Side-chain swaps in a nanobody designed against a bacterial DUF7668 protein

The starting design is a 119-residue nanobody that lays its three CDR loops and part of its framework across the strands and adjoining loops of a bacterial DUF7668 domain-containing protein. All structures and outcomes described here are computed predictions, untested by experiment.

Target sequence: MSSEAADIPALRDGSTERPIPSAWRPLIREICGALARGDHGLSTIDAPHLEPVSAATAAHTRDSVRDYGATLVELPEQSWESSVCIWQGSRWTALVDLWSAEEGRSDLVLSLLVTPLDAGENEFRFEVHMVYTP

Starting nanobody: QLQLVESGGGLVQPGGSLRLSCEASGFPVSKYWMYWYRQAPGKQRELVAFIVVDIEMIYADSVKGRFTISRDNAKNTVYLQMNSLRPEDTAIYYCAKREVTGGGISRYWGKGTPVTVSS

The predicted pose of the binder on its target:
Amino acid sequence: MSSEAADIPALRDGSTERPIPSAWRPLIREICGALARGDHGLSTIDAPHLEPVSAATAAHTRDSVRDYGATLVELPEQSWESSVCIWQGSRWTALVDLWSAEEGRSDLVLSLLVTPLDAGENEFRFEVHMVYTP
Amino acid sequence: QLQLVESGGGLVQPGGSLRLSCEASGFPVSKYWMYWYRQAPGKQRELVAFIVVDIEMIYADSVKGRFTISRDNAKNTVYLQMNSLRPEDTAIYYCAKREVTGGGISRYWGKGTPVTVSS
Repeated sequence: MSSEAADIPALRDGSTERPIPSAWRPLIREICGALARGDHGLSTIDAPHLEPVSAATAAHTRDSVRDYGATLVELPEQSWESSVCIWQGSRWTALVDLWSAEEGRSDLVLSLLVTPLDAGENEFRFEVHMVYTP
Repeated sequence: QLQLVESGGGLVQPGGSLRLSCEASGFPVSKYWMYWYRQAPGKQRELVAFIVVDIEMIYADSVKGRFTISRDNAKNTVYLQMNSLRPEDTAIYYCAKREVTGGGISRYWGKGTPVTVSS
């Protein structure tokens, strides 16, 4: 049985926005699902390569979502059409458009820092940087 | 309706500085991702920097540490401060606004301002 799924690599091309790599998408969906449940500290995610979320970051995320007025939903496939990453010399910044029940694509953005874990191309450490509106 | 007007380009010696401005009309810059791109002769247009919010700025690796993007929401203007300029920074610099359609991302472009870095 062969897979027809497209594989989007994590490229170290610092002059181009790129689509979110395929390898990152399962964890990003889990993060967005936790946010949709109100778990701003991501305490319900069991992922060894996800940095713990500080209380300060969790509180900031809670406040950003509350102040925006969004009811976050699970991340739909459409978010990959607008969400991007960019290589910054030693790690990527991933910018993920969050979706809401009220609007579909919201103005809220999840900013993640993604660090390659060694010389290999296949392992990554994830850190929630911030949730913002522009 | 929508308009982006870049200014501040010119001729400068290597090691010099320039500040580019992008004044927007028809929408508030505070509500959108705003970008600087550049295009050197014979090359594809490439990302230089963009601002997501006032404390989240993203830079292409080749300009990190030398260029700073910022915005002044009261003046509806986005800036690019370019320091330690090099000949390879020679390009037309474009301001852009992020647009998201049902099929993906596009950009609304300004007309550009030329920058030449040469001895």

Residues are numbered sequentially along each chain, without an antibody scheme. The nanobody's Trp33, Phe50 and Ile58 cover a hydrophobic patch that includes target Ile86, Leu95 and Val109, while its Val53, Ile55 and Glu56 meet the target's C-terminal stretch. In CDR3, Arg98 and Arg107 form salt bridges with target Asp97 and Glu17, respectively. Each mutant is built on and compared with the working design, the best sequence up to that point.

Swapping phenylalanine 50 to lysine, valine 53 to asparagine and arginine 98 to histidine is predicted to diminish binding sharply. The mutant cannot be placed reliably, so only the old contacts offer clues. Phe50 lies against target Glu17 and Leu95, and Val53 against target Tyr132 and Pro134. Polar replacements probably cover these surfaces less well, and a short, mostly neutral histidine is unlikely to keep the bridge to target Asp97.

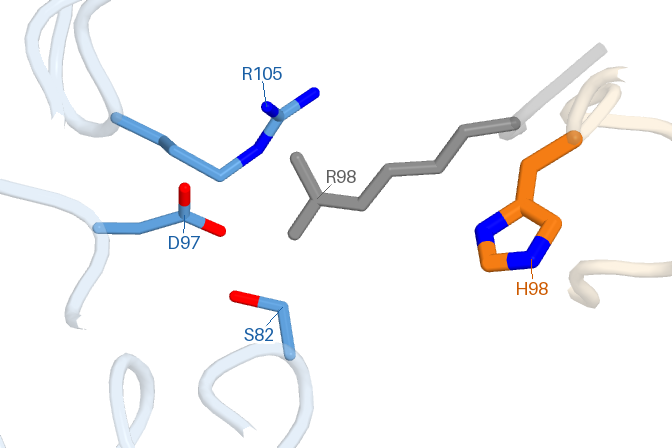
Arginine 98 to histidine, overlaid on the earlier pose, with the old side chain gray, the new one orange and target Ser82, Asp97 and Arg105 blue. Here and below, any dashes link polar atoms that lie close in one sampled model; some don't hold up in repeat predictions, and the text doesn't count them.

Glutamate 56 to aspartate with isoleucine 58 to leucine leaves predicted binding about the same, and neither swap is kept. The shorter acid hydrogen-bonds to target Tyr132 instead of Ser111 and His129. Leu58 stays on target Thr93 but exchanges Ile86 for Gln88, and these trades appear to balance.

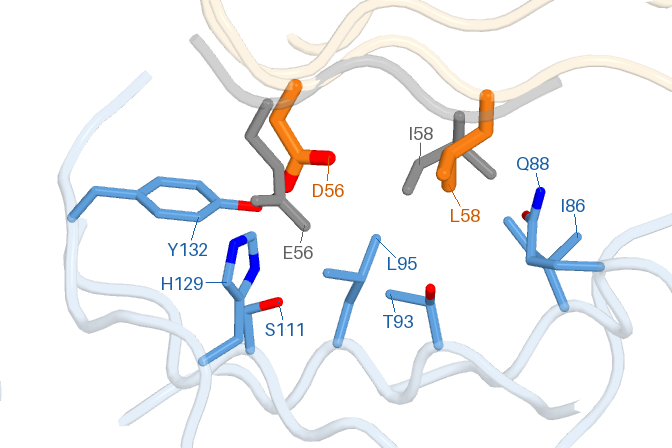
Glutamate 56 to aspartate and isoleucine 58 to leucine, with target Ile86, Gln88, Thr93, Ser111, His129 and Tyr132.

Changing glutamate 56 to leucine and valine 100 to glutamine is predicted to boost binding, and this mutant becomes the working design. Leu56 gives up the hydrogen bonds but still rests on target Tyr132, while Gln100 only grazes target Arg105, which valine lay against. Elsewhere, nanobody Tyr37 gains a hydrogen bond to target Thr16, and nanobody Ile105 shifts from target Ser82 to Val84. Leucine may be cheaper to bury than a carboxylate, but neither swap can be credited separately.

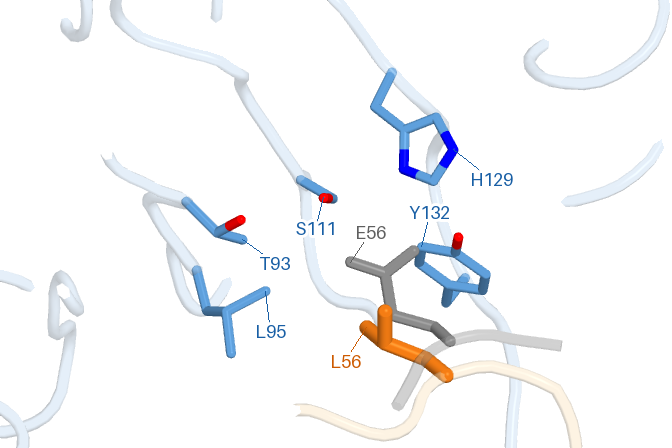
Glutamate 56 to leucine, with target Ser111, His129 and Tyr132.

A mutant combining tryptophan 33 to arginine with isoleucine 105 to valine is predicted to diminish binding. Arg33 bridges to target Asp97 but abandons the tryptophan's contacts with Val84, Leu95 and Val109. Val105 touches target Ser82, whereas isoleucine reaches Glu17, Arg18, Pro19 and Val84. The new charge pair may not repay the combined loss of packing.

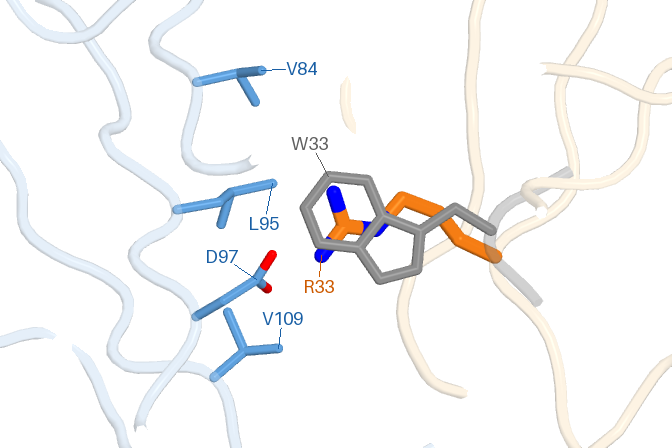
Tryptophan 33 to arginine, with target Val84, Leu95, Asp97 and Val109.

Leucine 56 to glutamate, paired with isoleucine 105 to leucine, is predicted to diminish binding greatly. No dependable complex emerges. The original residues rest on target Tyr132 and the surface around Pro19 and Val84, but those contacts do not explain so large a loss from a reversion and a change of isomer.

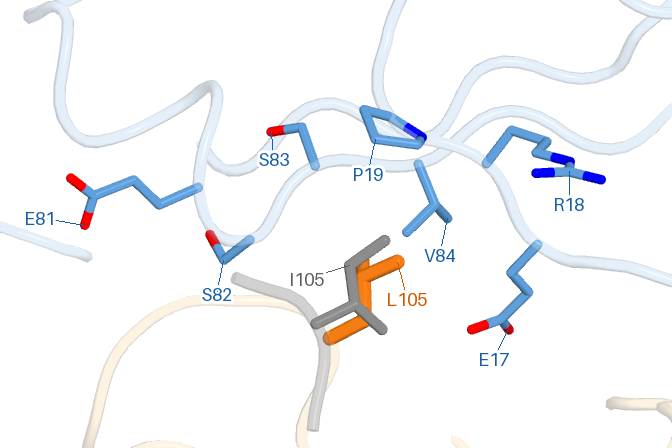
Isoleucine 105 to leucine, with target Glu17, Arg18, Pro19 and Val84.

Together, tyrosine 59 to histidine and glycine 103 to tyrosine are predicted to diminish binding. The two positions merely brush target Gln88 and Glu81, respectively, before and after, so the contacts give no clear reason. Replacing glycine may restrict the shape of CDR3.

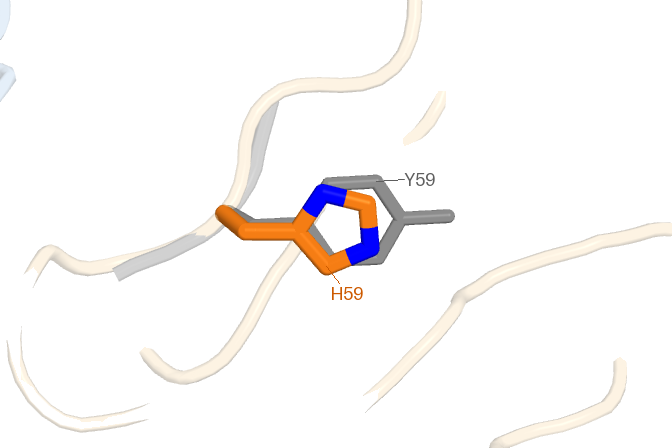
Tyrosine 59 to histidine, with no target residue near enough to draw.

The combination of tryptophan 33 to arginine, valine 53 to serine and glutamine 100 to valine is predicted to boost binding greatly, and all three swaps join Leu56 in the working design. Arg33 again leaves the hydrophobic patch, but here pairs with target Glu17. Ser53 keeps contact with target Pro134 and releases Tyr132. Val100 settles against target Ser82 and Arg105, and nanobody Ile105 moves back from target Val84 to Ser82. Since Arg33 also appears in a poorer mutant, its value probably depends on the residues that accompany it.

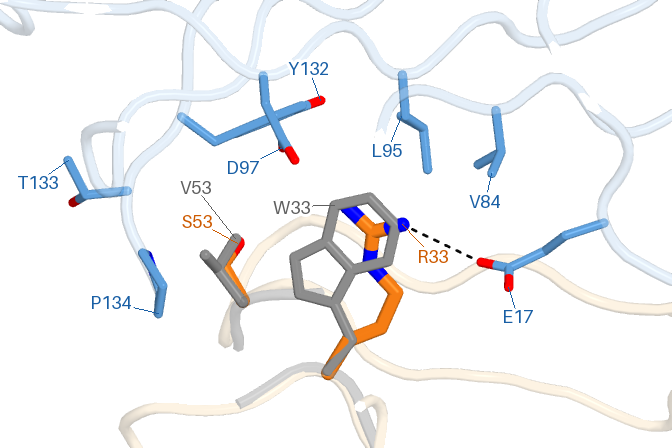
Tryptophan 33 to arginine and valine 53 to serine, with target Glu17, Leu95, Asp97, Tyr132 and Pro134.

With leucine 56 to glutamate, isoleucine 105 to leucine and arginine 107 to tyrosine, predicted binding is essentially unchanged, and the working design stands. Glu56 adds hydrogen bonds to target Ser111 and Tyr132, and Leu105 trades packing on target Ser82 for a backbone hydrogen bond with Glu81. Tyr107 replaces the salt bridge to target Glu17 with a hydrogen bond and packing, while nanobody Arg33 turns to target Asp97. Both acids thus keep partners, which may explain the tolerance.

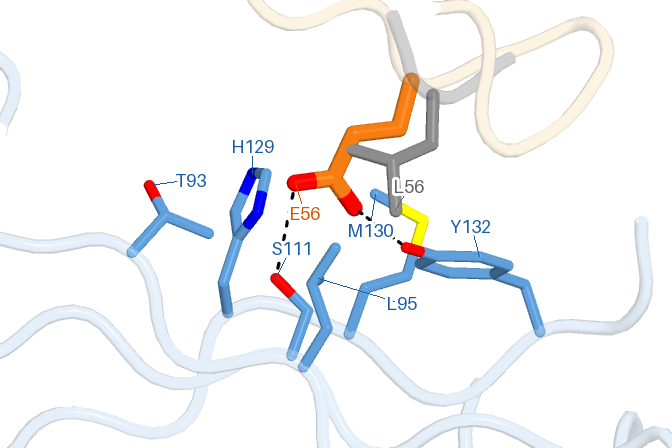
Leucine 56 to glutamate, with target Ser111, His129 and Tyr132.

Serine 30 to isoleucine with isoleucine 105 to arginine is predicted to diminish binding severely. Position 30 hardly reaches target Pro134 in either form. The new arginine leaves target Ser82 to lie on Val84 and hydrogen-bond to the Glu81 backbone, and nanobody Val100 also loses Ser82. A long, charged side chain may unseat this part of CDR3.

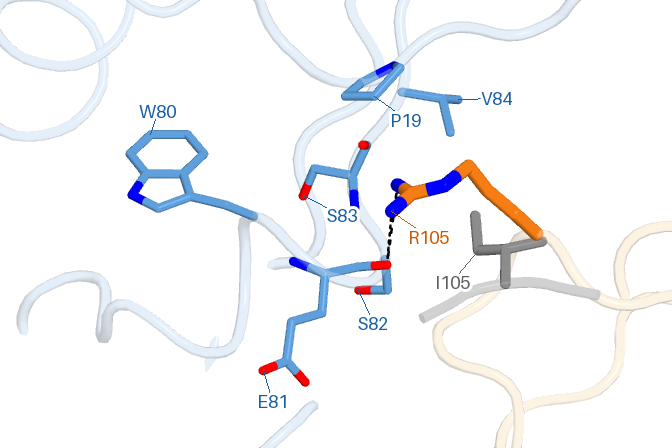
Isoleucine 105 to arginine, with target Glu81, Ser82 and Val84.

Swapping serine 30 to threonine, isoleucine 58 to methionine and arginine 107 to asparagine is predicted to diminish binding sharply. Thr30 remains peripheral, Met58 keeps target Thr93 but loses Ile86, and Asn107 makes no lasting contact, probably being too short to reach target Glu17. The bond from nanobody Tyr37 to target Thr16 also disappears, so several losses may add up.

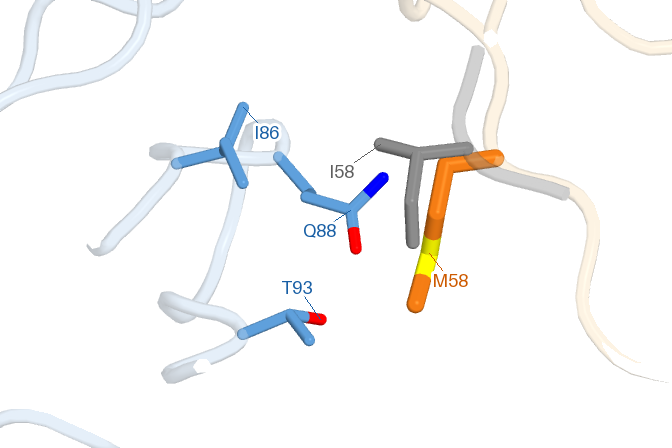
Isoleucine 58 to methionine, with target Ile86, Gln88 and Thr93.

A mutant carrying arginine 33 to tryptophan, isoleucine 105 to leucine and arginine 107 to tyrosine is predicted to diminish binding greatly. Trp33 covers target Leu95 and Val109, and Leu105 bonds backbone to backbone with target Glu81. Tyr107 hydrogen-bonds to target Glu17, but that acid has now lost both of its arginine partners.

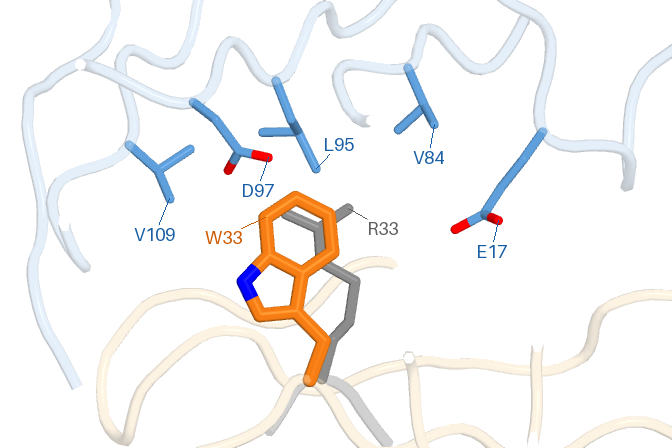
Arginine 33 to tryptophan, with target Glu17, Leu95, Asp97 and Val109.

Isoleucine 105 to leucine and arginine 107 to tyrosine, on their own, leave predicted binding about level and are not adopted. Leu105 stays on target Ser82, Tyr107 hydrogen-bonds to target Glu17, and nanobody Arg33 switches to target Asp97. Only position 33 distinguishes this mutant from the preceding one, so arginine is strongly favored there in this setting, plausibly because its charge matters more once Arg107 is gone.

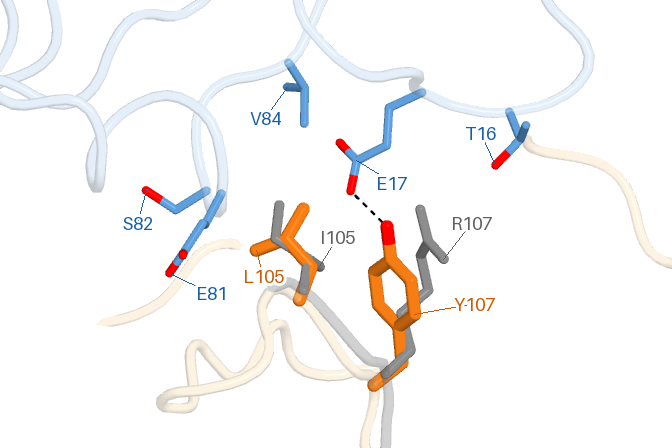
Isoleucine 105 to leucine and arginine 107 to tyrosine, with target Glu17, Glu81 and Ser82.

Changing valine 52 to lysine and arginine 98 to asparagine is predicted to diminish binding severely, and no trustworthy placement results. Val52 sits at the edge of target Leu95 and Pro134, an unpromising place for a charge. Asparagine cannot reproduce the salt bridge from Arg98 to target Asp97 and may also miss the Ser82 backbone. Either swap could be responsible.

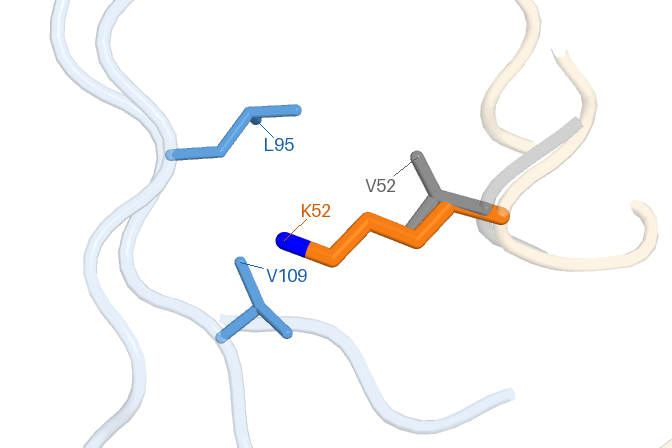
Valine 52 to lysine, overlaid on the earlier pose, with target Leu95 and Val109.

Leucine 56 to lysine, glycine 102 to asparagine and arginine 107 to leucine are together predicted to diminish binding sharply. The mutant's position is too uncertain to assign contacts. The swaps put a charge where leucine meets target Tyr132, remove a flexible glycine near target Glu81 and leave position 107 unable to bond with target Glu17, any of which might contribute.

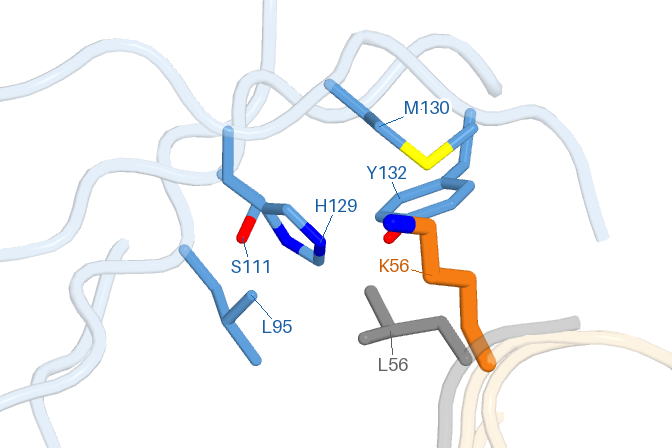
Leucine 56 to lysine, overlaid on the earlier pose, with target Ser111, His129 and Tyr132.

Combining proline 28 to threonine, arginine 33 to tryptophan and isoleucine 105 to leucine makes little difference to predicted binding, so the working design is retained. Position 28 stays off the target, and Leu105 makes the backbone bond to target Glu81. Trp33 trades the bridge to target Glu17 for packing on Val84, Leu95 and Val109. Tryptophan may be tolerated here because nanobody Arg107 remains to pair with the acid.

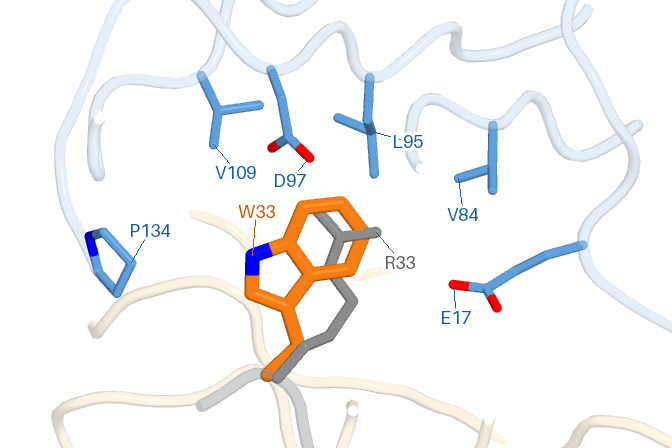
Arginine 33 to tryptophan, with target Glu17, Val84, Leu95 and Val109.

Valine 100 to methionine with glycine 102 to threonine is predicted to diminish binding. Met100 meets target Ser82 and Arg105 as valine does, and position 102 still only skims target Glu81, so the contacts leave the decline unexplained.

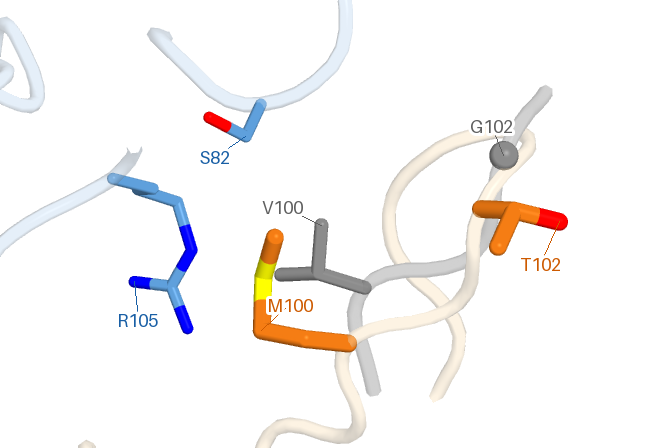
Valine 100 to methionine and glycine 102 to threonine, with target Ser82 and Arg105.

The best design overall carries tryptophan 33 to arginine, valine 53 to serine and glutamate 56 to leucine. Its interface is modelled with confidence, and the swaps together are predicted to boost binding greatly over the start.

Final nanobody: QLQLVESGGGLVQPGGSLRLSCEASGFPVSKYRMYWYRQAPGKQRELVAFIVSDILMIYADSVKGRFTISRDNAKNTVYLQMNSLRPEDTAIYYCAKREVTGGGISRYWGKGTPVTVSS

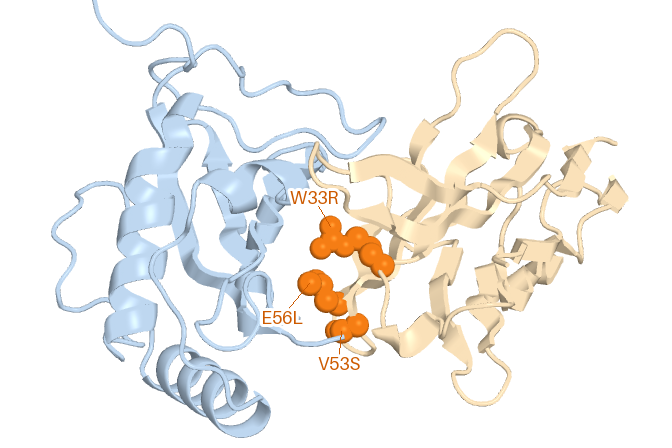
The whole final complex, with the target pale blue, the nanobody pale orange and the side chains that differ from the start as orange spheres.

The predictions favor a binder that brings positive charge to target Glu17 and Asp97. The best design does so through Arg33, Arg98 and Arg107, with its Tyr35 also bonding to Glu17. Tryptophan at 33 and tyrosine at 107 are each tolerated in mutants that keep arginine at the other position, but fare badly together. Both mutants lacking Arg98 fall sharply, although each carries other swaps.

Around these charges, the predictions favor hydrophobic cover: Phe50 and Ile58 over target Ile86, Thr93 and Leu95, and Ile55 and Leu56 against target Met130 and Tyr132, though position 56 can also accept an acid in some settings. A small residue at 53 suits target Pro134, and Val100 with isoleucine, or sometimes leucine, at 105 suits target Ser82. Framework Tyr37, Leu47 and Lys64 add hydrogen bonds to the target's loops. On the evidence of combined swaps, the predictions argue against lysine at binder positions 50, 52 or 56, arginine at 105, asparagine or leucine at 107, and replacement of the glycines at 102 and 103.